The target, the bacterial ribosome assembly RNA-binding protein YhbY: MITTKQRSQLKALANTLKPTVIIGKGDLTDNIINEIEVGLYNHEIVKVSALKSCESSARDMCDDVCRVLGCDPVIVVGNRFVVYKPTDKKDFEHLL

The starting nanobody: QVQLVESGGGSVQAGGSLRLSCAASGNTIRVLLLGWFRQGPGKEREGVASIRIASGKTYYTDSVKGRFTISQDNAKNTIYLQMNSLKPEDTAMYFCAGRTGLSSGFLDPEKFQYWGRGTQVTVSS

The site comprised the target's loop residues Gly26 to Thr29, Glu55 and Ser56, together with helical surfaces from Asp30 to Glu37 and from Asp60 to Val68. The nanobody's CDR1 lay against Arg67 and Val68, its CDR2 along the helix bearing Asp60 and Asp64, and its CDR3 beside the loops. Residues are numbered sequentially along each chain, without an antibody numbering scheme. All structures and binding effects described here were computed, not measured.

Each round modified the template, the best design up to that point. The first made the replacements V31I+K57R. In the nanobody, Val31 of CDR1 hydrogen-bonded through its backbone to the target's Arg67, and Lys57 of CDR2 formed a salt bridge with Asp60. Predicted binding was essentially unchanged, and the template stayed. Ile31 kept the backbone bond and Arg57 the salt bridge, as expected of conservative replacements. Added contacts with Asp60, from the nanobody's Arg57 and Ser55, brought no evident gain.

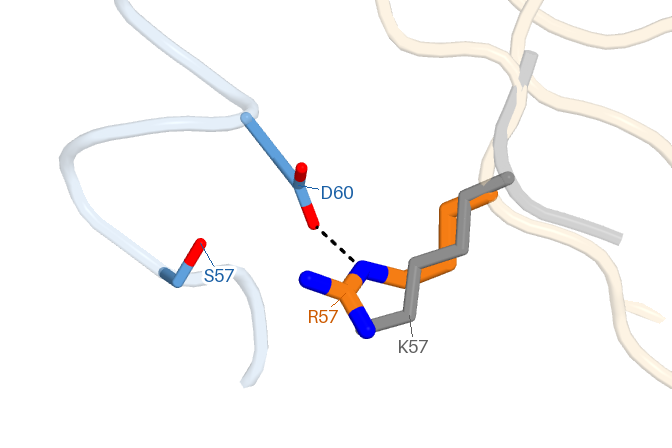
K57R beside the target's Ser57 and Asp60, with the old side chain gray, the new one orange and target residues blue. These views use one predicted model apiece and draw its polar contacts as dashes; the discussion ignores those that don't recur across predictions.

Round two, S103I, replaced a CDR3 serine that rested on the target's Asp27 and hydrogen-bonded to it through the backbone. The replacement was predicted to impair binding. Ile103 only grazed Gly26 and Asp27, and new hydrogen bonds from the nanobody's Thr100 and Leu102 did not compensate. A branched hydrocarbon probably fitted this polar turn less well than serine.

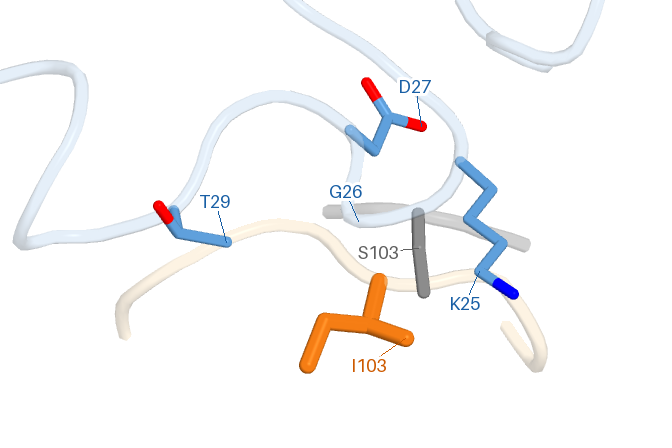
S103I near the target's Lys25, Gly26, Asp27 and Thr29.

In round three, I53Y+S103R changed the same serine along with Ile53 of CDR2, which lay against the target's Arg67. This variant was a poorer predicted binder. Tyr53 still touched Arg67, but Arg103 made little contact with Asp27 despite its opposite charge, and the nanobody's Arg30 lost a salt bridge to the target's Asp30. Position 103 may have needed a small residue, although the tyrosine could have shared the cost.

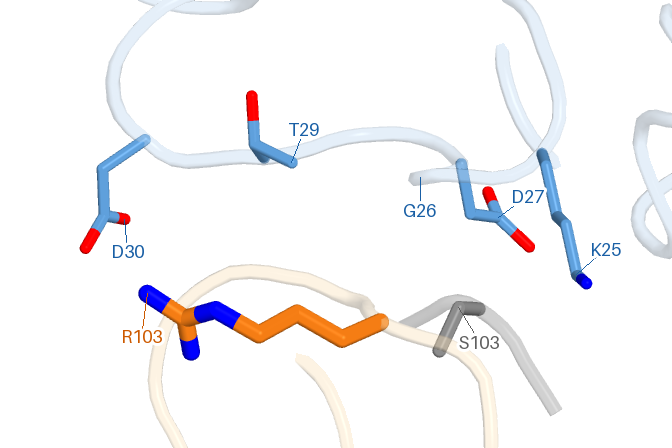
S103R beside the target's Lys25, Gly26, Asp27, Thr29 and Asp30.

R30V+G101V followed in round four. Besides bridging to the target's Asp30, Arg30 of CDR1 hydrogen-bonded to Asn34 and leaned on Val68, while Gly101 of CDR3 brushed Leu28 and Thr29. Computed binding went down sharply, and the model could not place the nanobody reliably. Valine could not supply arginine's polar bonds and may have crowded the glycine's position, but the two effects were inseparable.

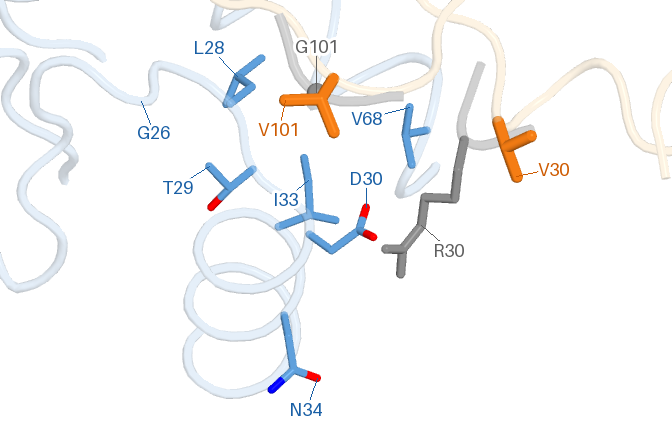
R30V+G101V among target residues including Leu28, Thr29, Asp30, Asn34 and Val68.

Round five, I53D+G101D, put aspartates in place of the isoleucine on the target's Arg67 and the glycine near Leu28 and Thr29. By the model, this design was far less likely to bind, and no dependable complex emerged. Extra negative charge may have been repelled by the acidic site, or the loss of glycine may have distorted CDR3.

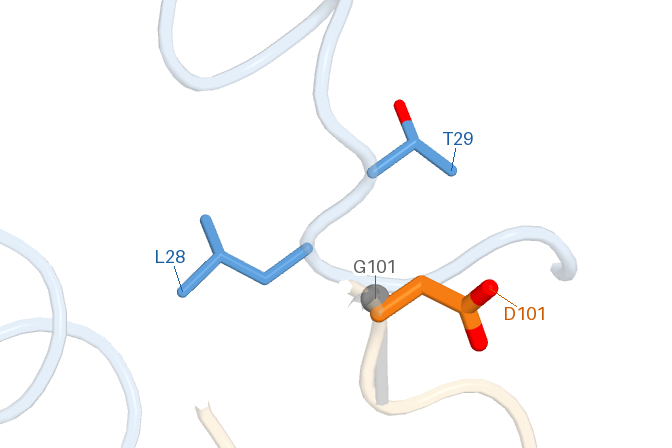
G101D next to the target's Leu28 and Thr29.

Round six combined A54Q+F106M. Ala54 of CDR2 nestled against the target's Asp63, Asp64 and Arg67, whereas Phe106 of CDR3 just reached Glu55 and Ser56. The pair was predicted to impair binding severely. Gln54 retained alanine's neighbors and Met106 skimmed Asp27, but the nanobody's Leu32 left the target's Leu28, and its Arg52 left Asp60 while gaining a bridge to Asp27. The longer glutamine may have displaced the nanobody, though it was never tested alone.

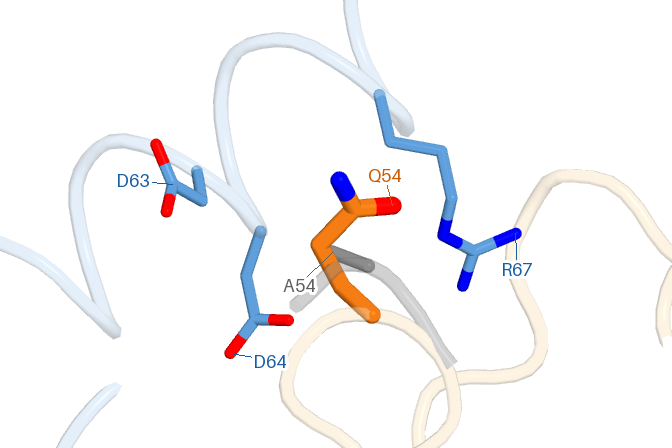
A54Q against the target's Asp63, Asp64 and Arg67.

Round seven, K111D, reversed the charge of a CDR3 lysine that had no persistent contact with the target. Computed binding held about level, and the replacement was set aside. Asp111 was likewise out of contact. Elsewhere, the nanobody's Thr100 and Gly101 took over from its Arg30 in bonding to the target's Asp30, apparently an even exchange.

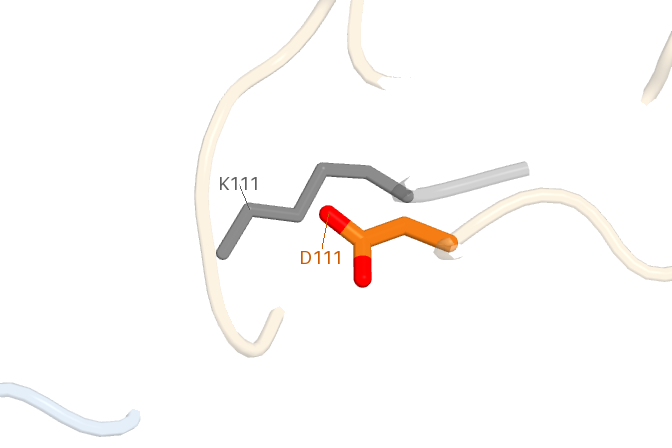
K111D, with no target residue close enough to be drawn.

In round eight, I29V+S104E altered Ile29 of CDR1, which touched the target's Val68 and bonded through its backbone to Arg67, and Ser104 of CDR3, which lay against Glu55. The design was less likely to bind, by the model. Val29 retained only glancing contact with Arg67 and Val68, and Glu104 lay against Lys25 instead of Glu55. Both a loosened CDR1 and repulsion between the glutamates were plausible causes.

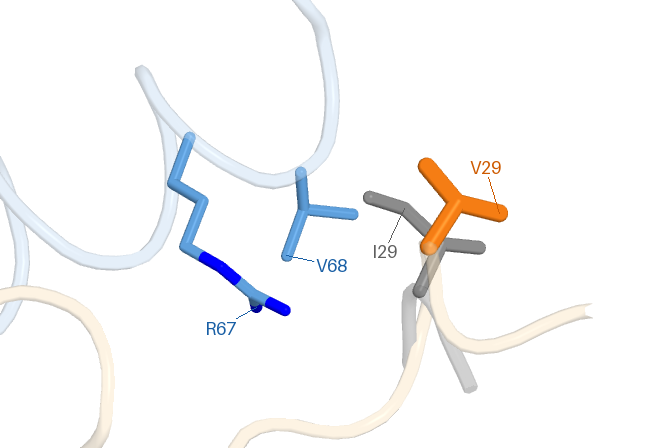
I29V near the target's Arg67 and Val68.

L102M, in round nine, replaced a CDR3 leucine in light contact with the target's Asp27, Leu28, Ser56 and Asp64. Predicted binding scarcely moved, so leucine remained. Met102 settled on Asp27 and Leu28 and formed a backbone-to-backbone hydrogen bond with the latter. That bond had also appeared with leucine in other variants, so it did not require methionine.

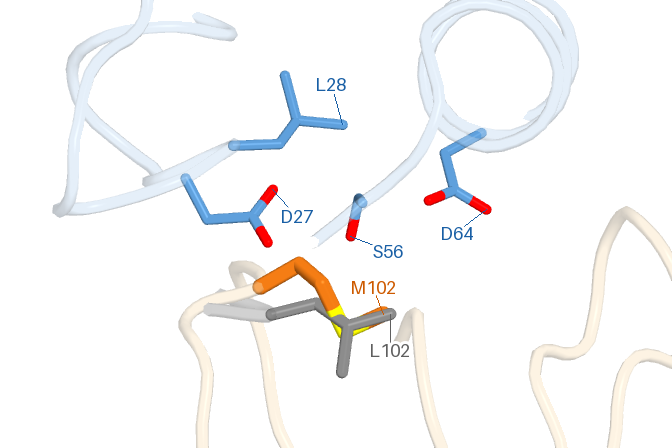
L102M among the target's Asp27, Leu28, Ser56 and Asp64.

Round ten, I53L+L102F, changed that leucine again, together with the isoleucine resting on the target's Arg67. Computed binding went down. Leu53 stayed on Arg67 and Phe102 made the backbone bond to Leu28, but the nanobody's Ile29 lost its hold on Arg67 and Val68. Either change of shape could have shifted CDR1 indirectly.

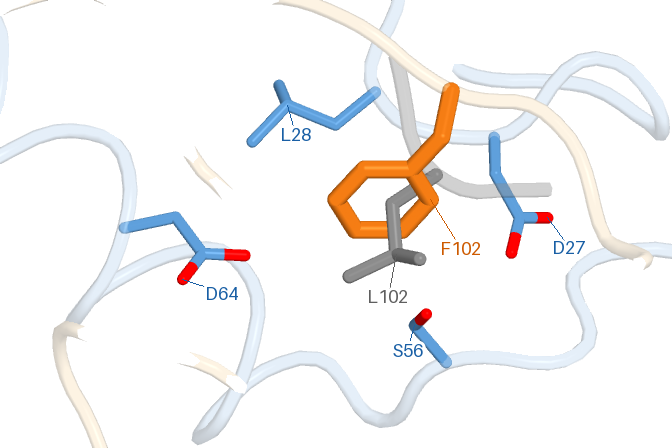
L102F among the target's Asp27, Leu28, Ser56 and Asp64.

Round eleven paired V31I+F106R, replacing the valine whose backbone bonded to the target's Arg67 and the phenylalanine at the fringe of Glu55 and Ser56. This design was a better predicted binder and became the template. Ile31 preserved the backbone bond, while Arg106 formed salt bridges with Asp27 and Glu55 and a hydrogen bond with Ser56. The nanobody's Thr100 also replaced its Arg30 as partner to the target's Asp30. A long cationic side chain joining two acidic loops was the likeliest explanation, although it was not isolated from V31I.

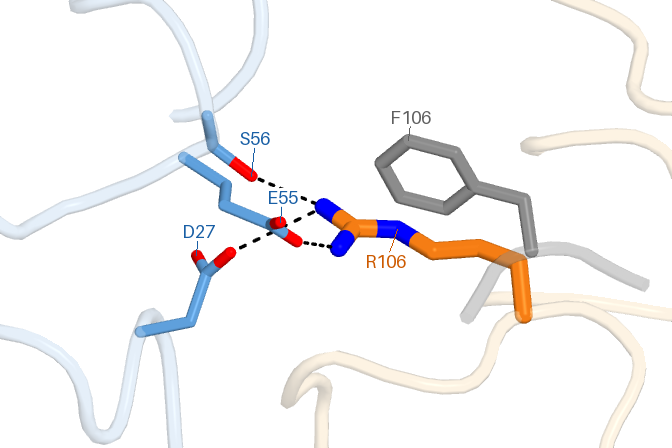
F106R with the target's Asp27, Glu55 and Ser56.

Round twelve introduced R52Y+I53Y in CDR2. Arg52 hydrogen-bonded to the target's Ser56, lay along Asp60 and formed a salt bridge with Asp64; Ile53 rested on Arg67. The variant was a much poorer predicted binder, with no reliable placement on the target. Tyrosine could not reproduce the salt bridge, and adjacent aromatic rings may also have been too bulky.

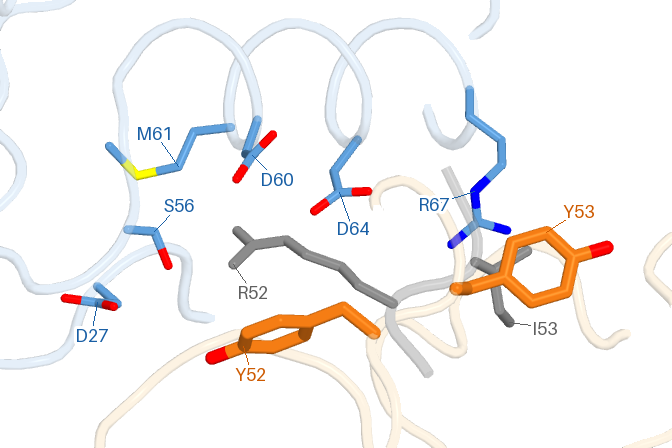
R52Y+I53Y near target residues including Ser56, Asp60, Asp64 and Arg67.

In round thirteen, I31V+R106Q restored valine at the backbone contact with the target's Arg67 and replaced the arginine linking Asp27, Glu55 and Ser56. These replacements were predicted to impair binding. Val31 kept its bond, whereas Gln106 found no lasting partner. Because position 31 behaved alike with either residue, the result suggested that position 106 needed arginine's charge and reach, and that polarity alone was insufficient.

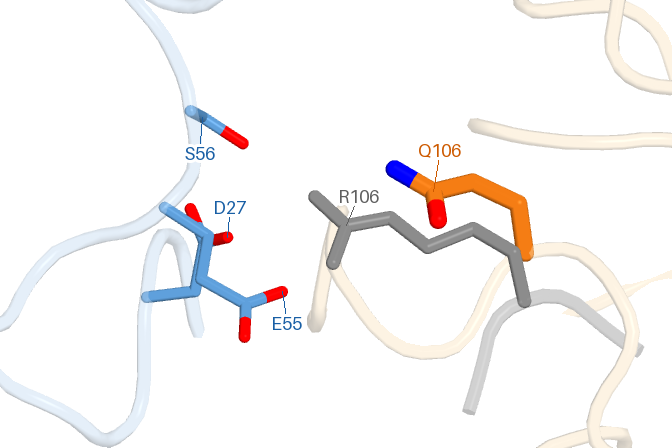
R106Q near the target's Asp27, Glu55 and Ser56.

Round fourteen tested G101R alone, at the glycine that skirted the target's Leu28, Thr29 and Asp30. Computed binding fell steeply. Arg101 touched those residues only faintly, and the nanobody's neighboring Thr100 lost its hydrogen bond to Asp30. Designs with valine, aspartate and arginine here had all fared badly, which pointed to a need for glycine's small size or backbone freedom, whatever the charge.

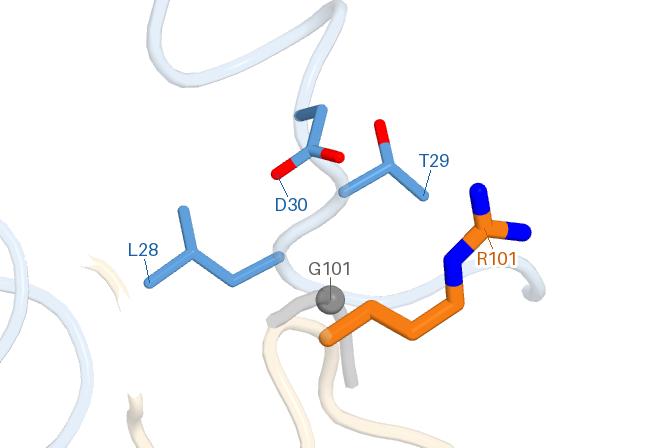
G101R beside the target's Leu28, Thr29 and Asp30.

T28S+S104Y, in round fifteen, changed two peripheral nanobody residues: Thr28 of CDR1 grazed the target's Arg67, and Ser104 now only brushed Glu55. By the model, the design was less likely to bind. Ser28 drifted out of regular contact, and Tyr104 gained no firmer hold on Glu55. These small differences did not clearly explain the decline.

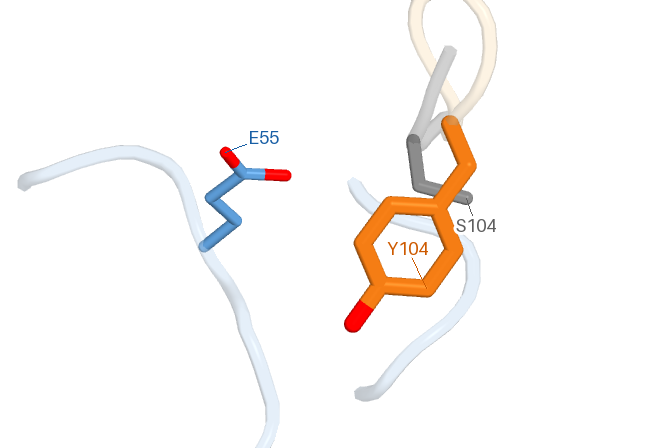
S104Y near the target's Glu55.

Round sixteen brought together K57R+K111D, replacing the lysine paired with the target's Asp60 and the lysine that lay clear of the interface. Computed binding went up, and this design became the template. Arg57 kept the salt bridge and also lay against Asp60, while Asp111 remained out of contact. The nanobody's Thr28 gained a backbone hydrogen bond to Arg67, and its Leu32 reached Asp64. Neither replacement had helped in earlier rounds, so the gain may have depended on their combination or on the changed template.

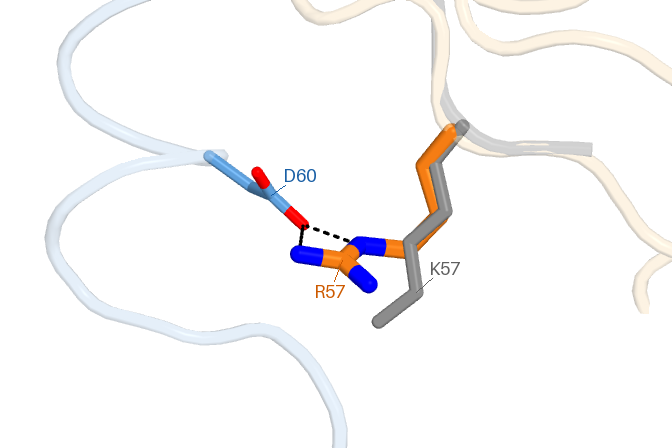
K57R beside the target's Asp60.

Round seventeen, S104G, removed the side chain of a CDR3 serine that by then had no consistent target contact. The replacement was predicted to improve binding and was kept. Gly104 made no contact itself, but the adjacent Ser103 gained a hydrogen bond to the backbone of the target's Gly26. Glycine probably let the loop turn more favorably, consistent with the poorer predictions for designs carrying glutamate or tyrosine here.

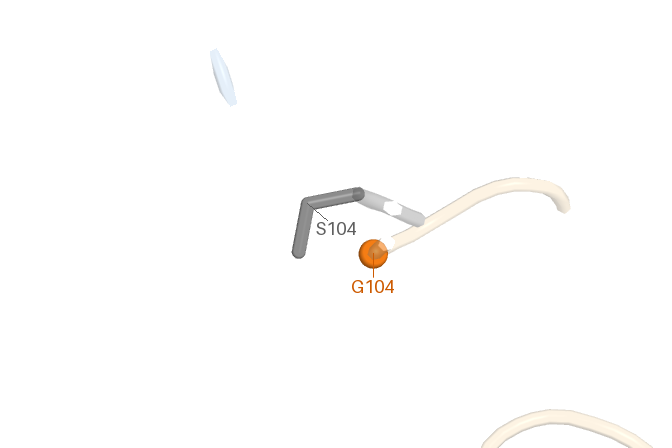
S104G, with no target residue near enough to be drawn.

The best design overall carried V31I+K57R+S104G+F106R+K111D. It was a far better predicted binder than the starting nanobody, and its interface was modelled with confidence.

Its sequence: QVQLVESGGGSVQAGGSLRLSCAASGNTIRILLLGWFRQGPGKEREGVASIRIASGRTYYTDSVKGRFTISQDNAKNTIYLQMNSLKPEDTAMYFCAGRTGLSGGRLDPEDFQYWGRGTQVTVSS

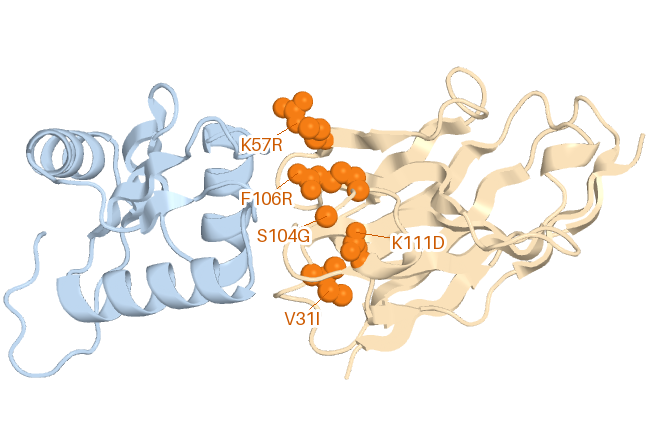
The final complex, with the target pale blue, the nanobody pale orange and the side chains that differ from the start shown as orange spheres.

Against this target, the predictions favored long, positively charged side chains placed where they could reach the acidic residues. The nanobody's Arg106 engaged the target's Asp27, Glu55 and Ser56; Arg52 held Asp64 and Ser56; Arg57 paired with Asp60; and Arg30 finally bonded to Glu37 and Asn34. Around the target's Arg67 and Val68, they favored backbone hydrogen bonds from CDR1 and compact nonpolar residues, namely the nanobody's Ile29, Ile53 and Ala54, though these were only varied in pairs with other replacements. Its Leu32 supplied nonpolar contact with the target's Leu28 and Ile33.

In CDR3, the predictions favored glycine at 101 and 104, serine at 103, and leucine or methionine at 102, letting the loop hydrogen-bond to the target's Gly26, Leu28 and Asp30. They argued against larger side chains at 101, 103 and 104, new acids facing the site, and removal of the bridging arginines. Even on so acidic a surface, arginine was predicted to impair binding at 101, where it found no salt bridge.